# Side-chain swaps in a minibinder against a Eubacteriales aspartyl protease

Target, an aspartyl protease from Eubacteriales: MRITCRDGLLFISLEVSYQGGKKTVDNVVINTGASRTVISPDAVAEIGIKYGPGDRIVGAYGIGGQQYAFEKQVEGIRFGPFRVGACNVDFGLIDPEGNINGLLGLDLLMQAGVVIDLKNLLFYEGL

Starting minibinder: MRHLTFSANLEGAFDDPVELWHRIARKAAARGITKLAQLITEDEDGEPVLHLRFVAESGELFRVTIDNLSGEPVDDVIDRALDEIAELAA

The predicted pose of the binder on its target:
Amino acid sequence: MRITCRDGLLFISLEVSYQGGKKTVDNVVINTGASRTVISPDAVAEIGIKYGPGDRIVGAYGIGGQQYAFEKQVEGIRFGPFRVGACNVDFGLIDPEGNINGLLGLDLLMQAGVVIDLKNLLFYEGL
Amino acid sequence: MRHLTFSANLEGAFDDPVELWHRIARKAAARGITKLAQLITEDEDGEPVLHLRFVAESGELFRVTIDNLSGEPVDDVIDRALDEIAELAA
């Protein structure tokens, strides 16, 4: 999978599967400094991912700000050759201007066993 | 996505930001609007800015930005923003 490097950040796309719907989310930052994956709810509202009563609210993620996210289980996440089944993902606004739609964190990066090749800007499976 | 901008008094509004989340979500739900996001940033002068996202029953997304440049109570500003969303999405 190709990585786009711009503005000092590493971007990929991922696909979210929820309740029979699928959505490709572009402008997702690879963030090895984050323990949790966060996706902007703007990017996935059309497949029905939205805050509901009883959803857990988790706090303090964001670039330069105080972020609050709701947590939902999704049926799957796919990026490049990697496919993760049912998992919990945080949904919160990262960038008020909408230039960043997600932070792919260690939770999914480690589960998938990724290699980040910074020389070639590639994202592939480890051995 | 439609962007609505407002000014309010944000002093003390972020003392309990999870309670703020739930309060805004209840106000939105009373109008058939679903809250999607809450983000608190600082402007160039170090003043707080509240960023909110909503989805109307129609499926239309709305972006609301509230700066700290008015003395108006934040709850009244949020009520007005949500009333405007309900009108625009009708």
């Amino acid at each position: 999978m190709r990585i786009t490097c711009r503005d000092g950040l590493l971007f990929i796309s991922l696909e979210v599967s929820y309740q029979g719907g699928k959505k490709t989310v572009d402008n997702v930052v690879i963030n090895t400094g984050a323990s949790r994956t966060v996706i902007s709810p703007d990017a996935v509202a059309e497949i029905g991912i939205k805050y509901g009563p009883g959803d857990r609210i988790v706090g303090a993620y964001g670039i330069g700000g105080q972020q609050y996210a709701f947590e939902k289980q999704v049926e799957g996440i796919r990026f490049g050759p990697f496919r993760v089944g049912a998992c919990n993902v945080d949904f919160g606004l990262i960038d008020p201007e909408g230039n960043i739609n997600g932070l792919l964190g260690l939770d999914l990066l480690m589960q998938a066993g990724v290699v980040i090749d910074l020389k070639n800007l590639l994202f592939y499976e480890g051995l | 996505m439609r962007h609505l901008t407002f000014s309010a008094n944000l002093e003390g509004a972020f003392d309990d930001p999870v309670e703020l989340w739930h309060r805004i979500a209840r106000k939105a739900a009373a109008r058939g609007i679903t809250k999607l996001a809450q983000l608190i940033t600082e402007d160039e002068d170090g003043e707080p800015v509240l960023h909110l996202r909503f989805v109307a029953e129609s499926g239309e997304l709305f972006r609301v930005t509230i700066d700290n440049l008015s003395g108006e109570p934040v709850d009244d500003v949020i009520d007005r923003a949500l009333d405007e969303i309900a009108e625009l999405a009708a």

All structures and binding effects here are computed estimates that await experimental confirmation.

## Round 1: Gln38 to Met, Val55 to Ile

Introduced into the binder, Gln38 to Met and Val55 to Ile were a large setback for predicted binding. Gln38, on strand 2, had made a backbone hydrogen bond with target Tyr68, while Val55, on strand 3, had grazed target Lys50. The variant could not be placed reliably, leaving the loss unexplained. The starting binder remained the best design so far.

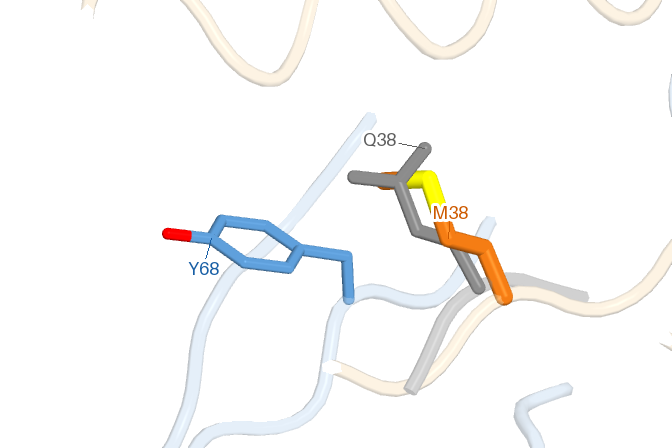
Binder Gln38 to Met beside target Tyr68, with the old side chain gray, the new one orange and the target blue. Dashes in these pictures mark polar contacts in a single prediction; the description keeps to bonds found in a majority of the models.

## Round 2: Pro17 to Leu, Leu36 to Phe, Arg63 to Met

With Pro17 to Leu, Leu36 to Phe and Arg63 to Met, the binder was expected to bind far less avidly. Pro17 had rested against target Tyr68, and Leu36 against target Pro41 and Lys50. No dependable pose emerged, but uncharged methionine cannot keep Arg63's salt bridge to target Glu97, which may have contributed.

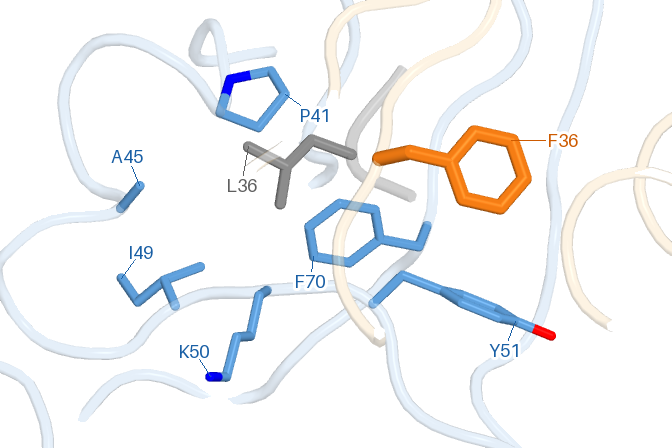
Binder Leu36 to Phe, laid onto the earlier pose, near target Pro41 and Lys50.

## Round 3: Lys35 to Tyr, Gln38 to Ile

The prediction for binder swaps Lys35 to Tyr and Gln38 to Ile: probable impairment. Tyr35 only brushed target Tyr51, as lysine had. Ile38 lay against target Tyr68 but lost the backbone hydrogen bond, suggesting that side-chain contact did not make up for weaker strand pairing.

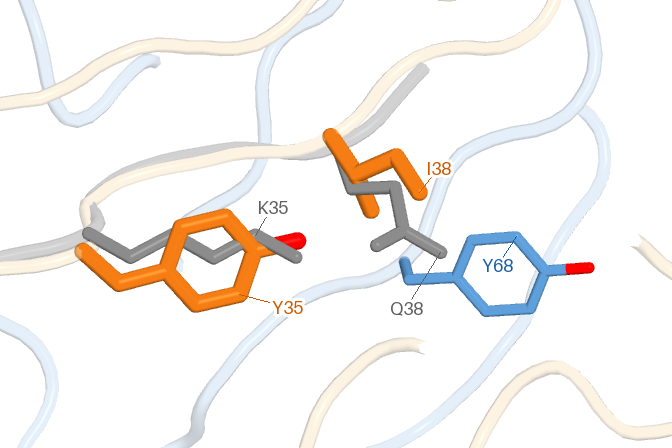
Binder Gln38 to Ile and Lys35 to Tyr, with target Tyr68.

## Round 4: Pro17 to Lys, Trp21 to Phe, Gln38 to Met

Upon swapping binder Pro17 to Lys, Trp21 to Phe and Gln38 to Met, the complex was predicted to form far less readily. Trp21, on helix 1, had nestled among target Tyr51, Ile57, Tyr68 and Phe70. A smaller ring may have underfilled this largely aromatic patch, though no trustworthy pose was available to check.

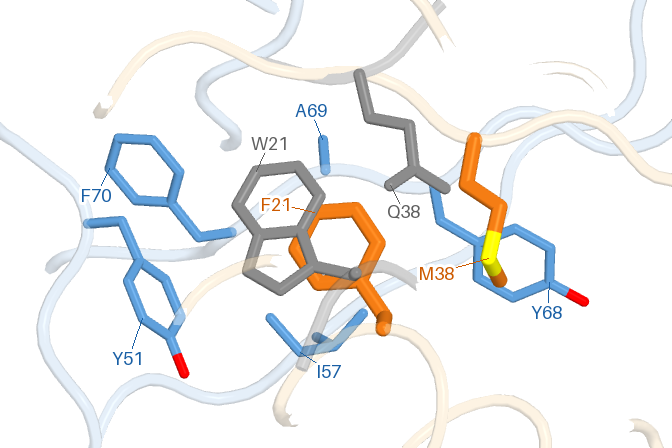
Binder Trp21 to Phe and Gln38 to Met near target Tyr51, Tyr68 and Phe70.

## Round 5: Gln38 to Pro, Val55 to Ala, Leu61 to Tyr

With Gln38 to Pro, Val55 to Ala and Leu61 to Tyr in the binder, modelled binding weakened sharply. Val55 and Leu61 had hardly reached the target, and the new contacts were uncertain. Proline lacks a backbone amide hydrogen and distorts strands, so it plausibly disrupted pairing with target Tyr68.

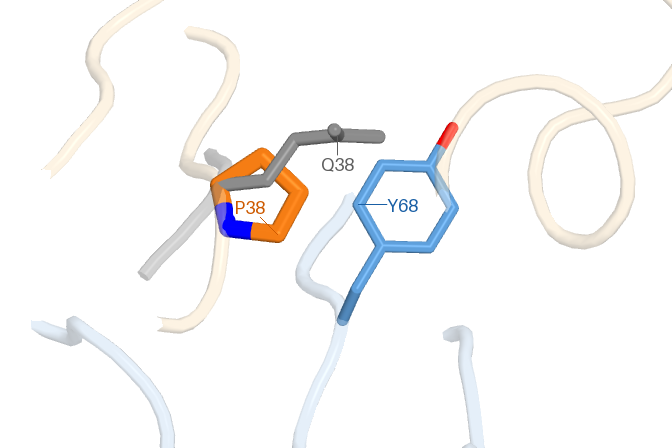
Binder Gln38 to Pro beside target Tyr68.

## Round 6: Trp21 to Phe, Ile40 to Gln, His51 to Tyr

The binder carrying Trp21 to Phe, Ile40 to Gln and His51 to Tyr was predicted to bind worse than the best design so far. Ile40 had paired its backbone with target Gln66, and His51 had leaned on target Pro96. With the aromatic contact also altered and the pose unresolved, no single swap could be blamed.

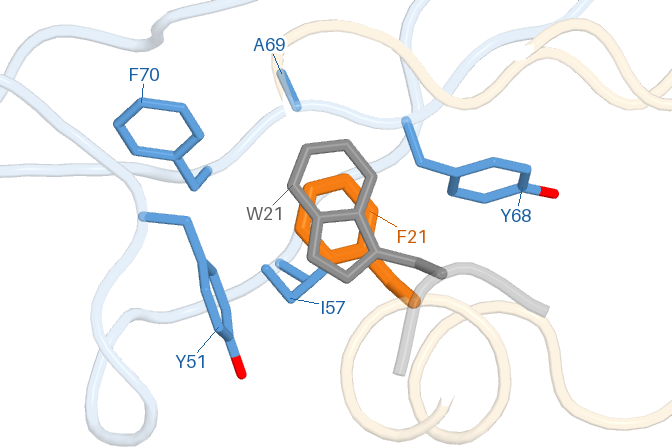
Binder Trp21 to Phe among target Tyr51, Ile57, Tyr68 and Phe70.

## Round 7: Thr34 to Glu, Arg63 to Trp

In the binder, Thr34 to Glu and Arg63 to Trp dealt computed binding a heavy setback. Thr34 had touched target Lys50, which glutamate could in principle attract. The variant's placement was unclear, but losing Arg63's charge beside target Glu97 may have outweighed any such benefit.

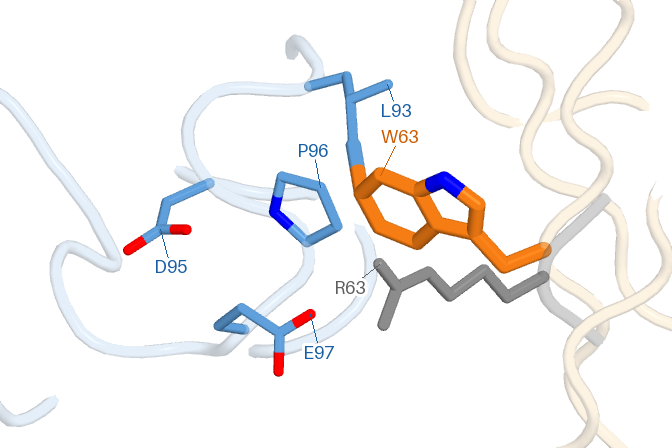
Binder Arg63 to Trp near target Pro96 and Glu97.

## Round 8: Ile40 to Met, His51 to Phe

With Ile40 to Met and His51 to Phe, the binder was predicted to hold the target much less avidly. No firm pose showed what became of their contacts with target Gln66 and Pro96. Beta-branched isoleucine favors strands, so methionine may have loosened the paired backbone.

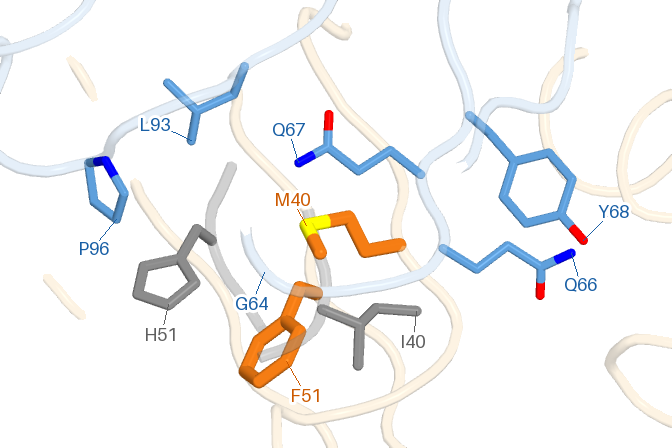
Binder Ile40 to Met and His51 to Phe near target Gln66 and Pro96.

## Round 9: Gln38 to His, Ile40 to Ser

For binder Gln38 to His and Ile40 to Ser, the computed verdict was probable impairment. These positions had hydrogen-bonded to the backbone of target Tyr68 and Gln66. The new arrangement was uncertain, but small, polar serine may have supported that pairing less well than isoleucine.

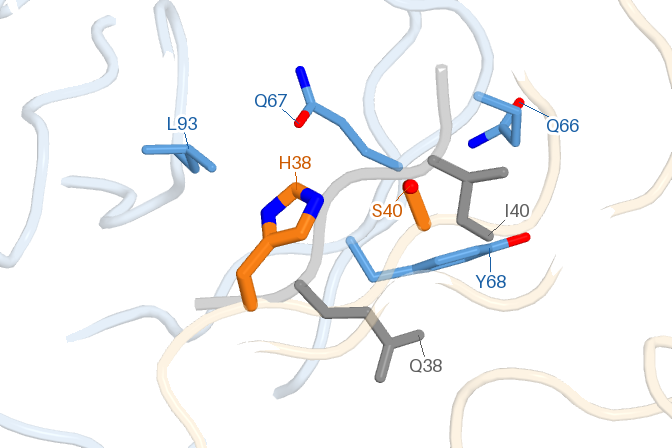
Binder Gln38 to His and Ile40 to Ser alongside target Gln66 and Tyr68.

## Round 10: Ala37 to Val, Gln38 to Arg

After binder swaps Ala37 to Val and Gln38 to Arg, the modelled complex formed much less readily. Ala37 had skimmed target Pro41 and Leu93, next to Gln38's backbone bond. Extra bulk could have crowded the paired strands, although no reliable structure confirmed this.

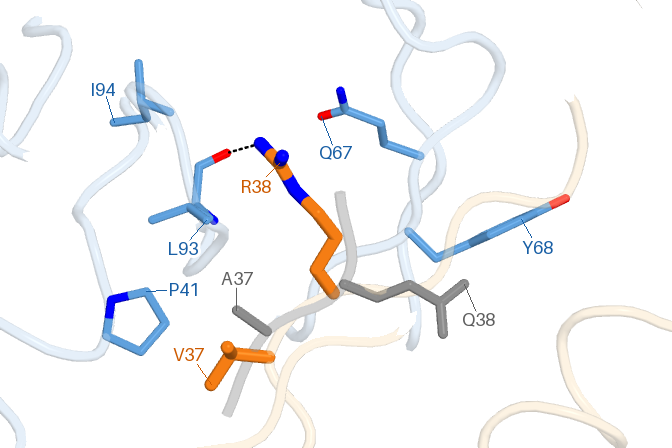
Binder Gln38 to Arg and Ala37 to Val near target Pro41, Tyr68 and Leu93.

## Round 11: Ala25 to Gly, Arg53 to Lys

With binder Ala25 to Gly and Arg53 to Lys, predicted binding fell steeply, and the pose was undetermined. Ala25 had touched target Tyr51. Arg53 had formed a salt bridge with target Asp42 and a hydrogen bond to the backbone of target Pro96. Lysine keeps the charge but perhaps could not span both partners, while glycine tends to destabilize helices.

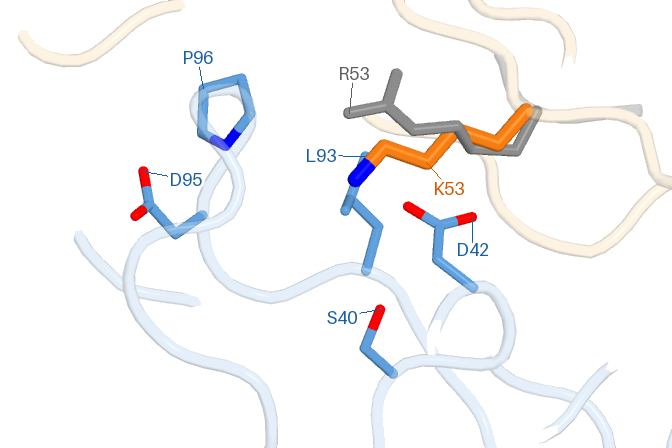
Binder Arg53 to Lys, laid onto the earlier pose, near target Asp42 and Pro96.

## Round 12: Gln38 to Thr, Leu39 to Met, Arg53 to Glu

The binder with Gln38 to Thr, Leu39 to Met and Arg53 to Glu was judged far worse in computed binding. Leu39 had sat against target Gly65, Gln67, Leu93 and Pro96. New contacts could not be assigned, but glutamate at 53 would likely repel target Asp42, arginine's former partner.

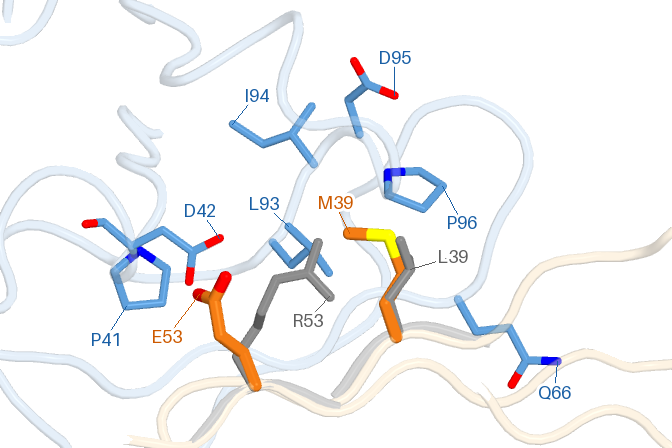
Binder Leu39 to Met and Arg53 to Glu, laid onto the earlier pose, near target Asp42 and Leu93.

## Round 13: Lys35 to Ile, Gln38 to Met

Introduced into the still unchanged starting binder, Lys35 to Ile and Gln38 to Met were a large improvement for predicted binding. Ile35 settled against target Tyr51, which lysine had only grazed. Met38 kept the backbone bond with target Tyr68 and added side-chain packing there. Binder Thr34 and Ile40 also gained contact with target Tyr51 and Tyr68, respectively.

Nonpolar side chains probably suited the broad faces of these tyrosines. Yet Met38 had appeared in the losing variants of rounds 1 and 4, so the credit belonged to the pair. Both swaps were carried forward in the best design so far.

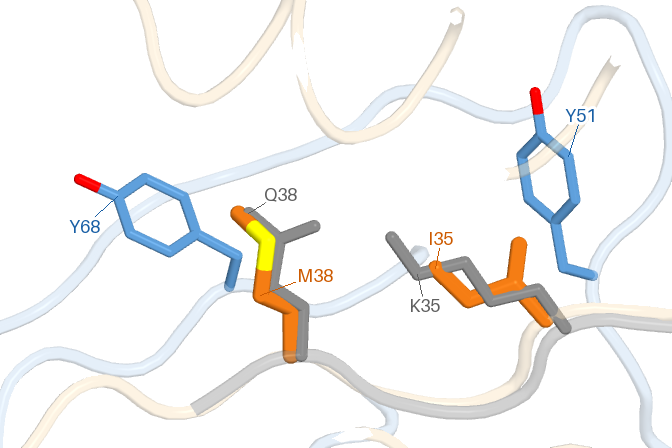
Binder Gln38 to Met and Lys35 to Ile with target Tyr51 and Tyr68.

## Round 14: Trp21 to Phe, Ala37 to Gly

With Trp21 to Phe and Ala37 to Gly, the updated binder was expected to bind far less avidly. Phe21 retained target Tyr51, Ile57 and Tyr68 but no longer reached Ala69 or Phe70. Gly37 scarcely met target Leu93, where alanine had packed. Both smaller residues apparently left gaps, and new packing by binder His22 did not compensate.

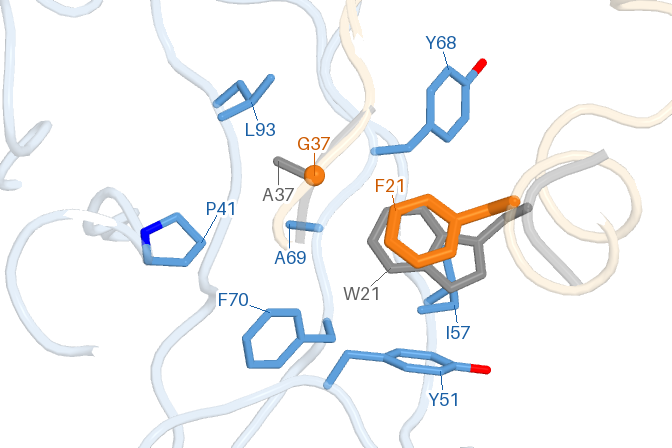
Binder Trp21 to Phe and Ala37 to Gly near target Tyr51, Phe70 and Leu93.

## Round 15: Leu39 to Ala, His51 to Lys, Arg53 to Tyr

The prediction for binder Leu39 to Ala, His51 to Lys and Arg53 to Tyr: probable severe impairment. Ala39 fell short of target Leu93, Asp95 and Pro96, and Lys51 found no lasting partner. Tyr53 still met target Leu93 but lost the Asp42 salt bridge and Pro96 hydrogen bond. Together, the swaps seemed to release much of this target loop.

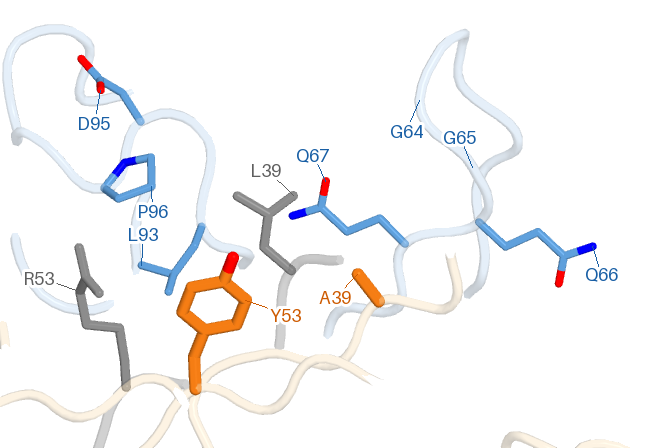
Binder Leu39 to Ala and Arg53 to Tyr near target Gln67, Leu93 and Pro96.

## Round 16: Ala37 to Trp, Ile40 to Ala, Thr41 to Phe

Upon swapping binder Ala37 to Trp, Ile40 to Ala and Thr41 to Phe, the complex was computed to form far less readily. The old residues had contacted target Leu93, Tyr68 and Pro96, respectively. No convincing pose resulted, perhaps because large rings could not fit where small side chains already met the target.

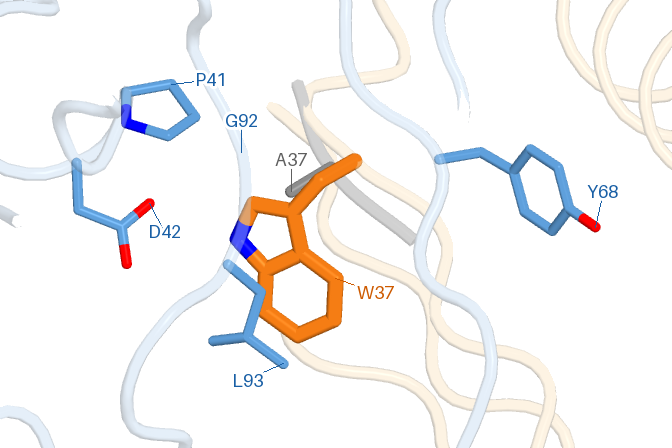
Binder Ala37 to Trp near target Pro41, Gly92 and Leu93.

## Round 17: Trp21 to Phe, Arg53 to Val

With binder Trp21 to Phe and Arg53 to Val, modelled binding weakened greatly. The geometry was uncertain, but valine cannot form a salt bridge with target Asp42, and phenylalanine offers the aromatic patch less surface. Every replacement at either position had fared poorly, though always alongside other swaps.

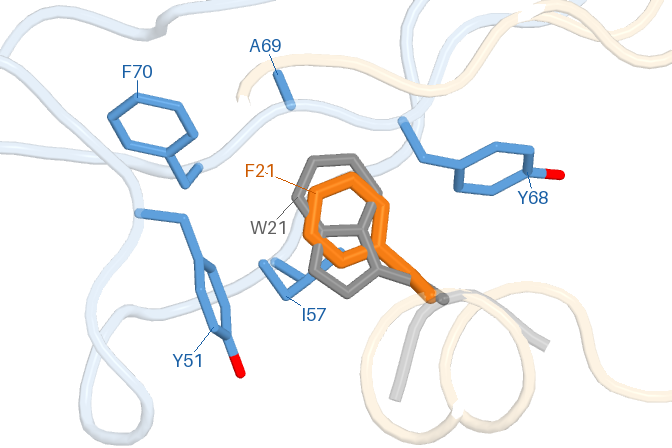
Binder Trp21 to Phe beside target Tyr51, Ile57, Tyr68 and Phe70.

## Round 18: Leu36 to Met, Val55 to Ile, Ser58 to Asn

The binder carrying Leu36 to Met, Val55 to Ile and Ser58 to Asn was predicted to bind better than the best design so far. Met36 kept leucine's contacts with target Pro41 and Lys50, Ile55 added a faint touch on target Ala45, and loop position 58 still made no steady contact. Binder Thr34 and Arg53 stopped packing against target Lys50 and Asp42, respectively, though the salt bridge survived. These contacts did not clearly explain the gain. All three swaps were kept.

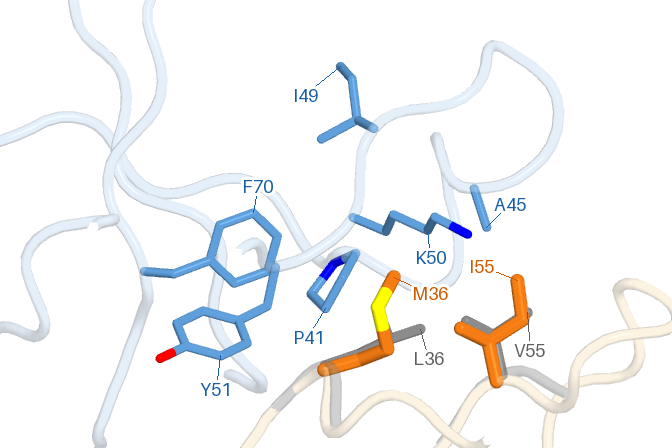
Binder Leu36 to Met and Val55 to Ile near target Pro41, Ala45 and Lys50.

## Round 19: Leu39 to Ile, Ile55 to Val

Introduced into that binder, Leu39 to Ile and Ile55 to Val were a large setback for predicted binding. Ile39 lost target Gly65, and Val55 lost target Ala45. Binder Ala37 and Leu61 also shed contacts, and binder Arg63 lost its hydrogen bond to target Pro96. Altered branching at 39 may have shifted the sheet, but its effect could not be separated from the reversal at 55.

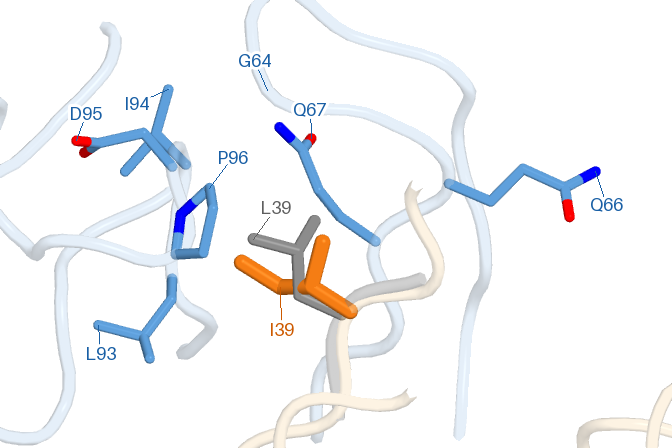
Binder Leu39 to Ile near target Gln67, Leu93 and Pro96.

## The final design

The best design overall came from round 18 and was predicted to bind far better than the start. It combined Lys35 to Ile, Leu36 to Met, Gln38 to Met, Val55 to Ile and Ser58 to Asn.

Final minibinder: MRHLTFSANLEGAFDDPVELWHRIARKAAARGITIMAMLITEDEDGEPVLHLRFIAENGELFRVTIDNLSGEPVDDVIDRALDEIAELAA

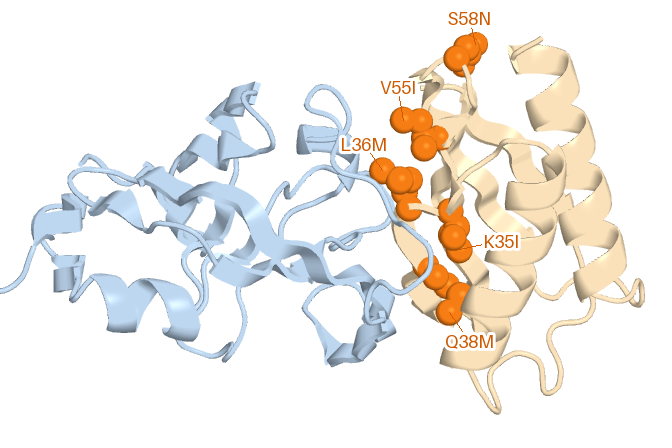
The final complex, with the target pale blue, the binder pale orange and side chains differing from the start as orange spheres.

## What this target wants from a binder

The predictions favor a binder strand that pairs through its backbone at positions 38 and 40 with target Tyr68 and Gln66. Around it, they favor nonpolar cover for target Tyr51 and Tyr68, supplied by binder Ile35, Met38, Ile40 and the large ring of Trp21. Against the target loop from Gly92 to Glu97, the preferred binder has a small alanine at 37, leucine at 39 and histidine at 51. Its Arg53 and Arg63 form salt bridges with target Asp42 and Glu97, respectively, and both hydrogen-bond to the backbone of target Pro96.

Because swaps always came in groups, each positional preference is an inference. On that basis, the predictions disfavor disturbing the strand pairing, shrinking binder Trp21, reshaping Leu39, making Ala37 larger or smaller, and replacing either interface arginine.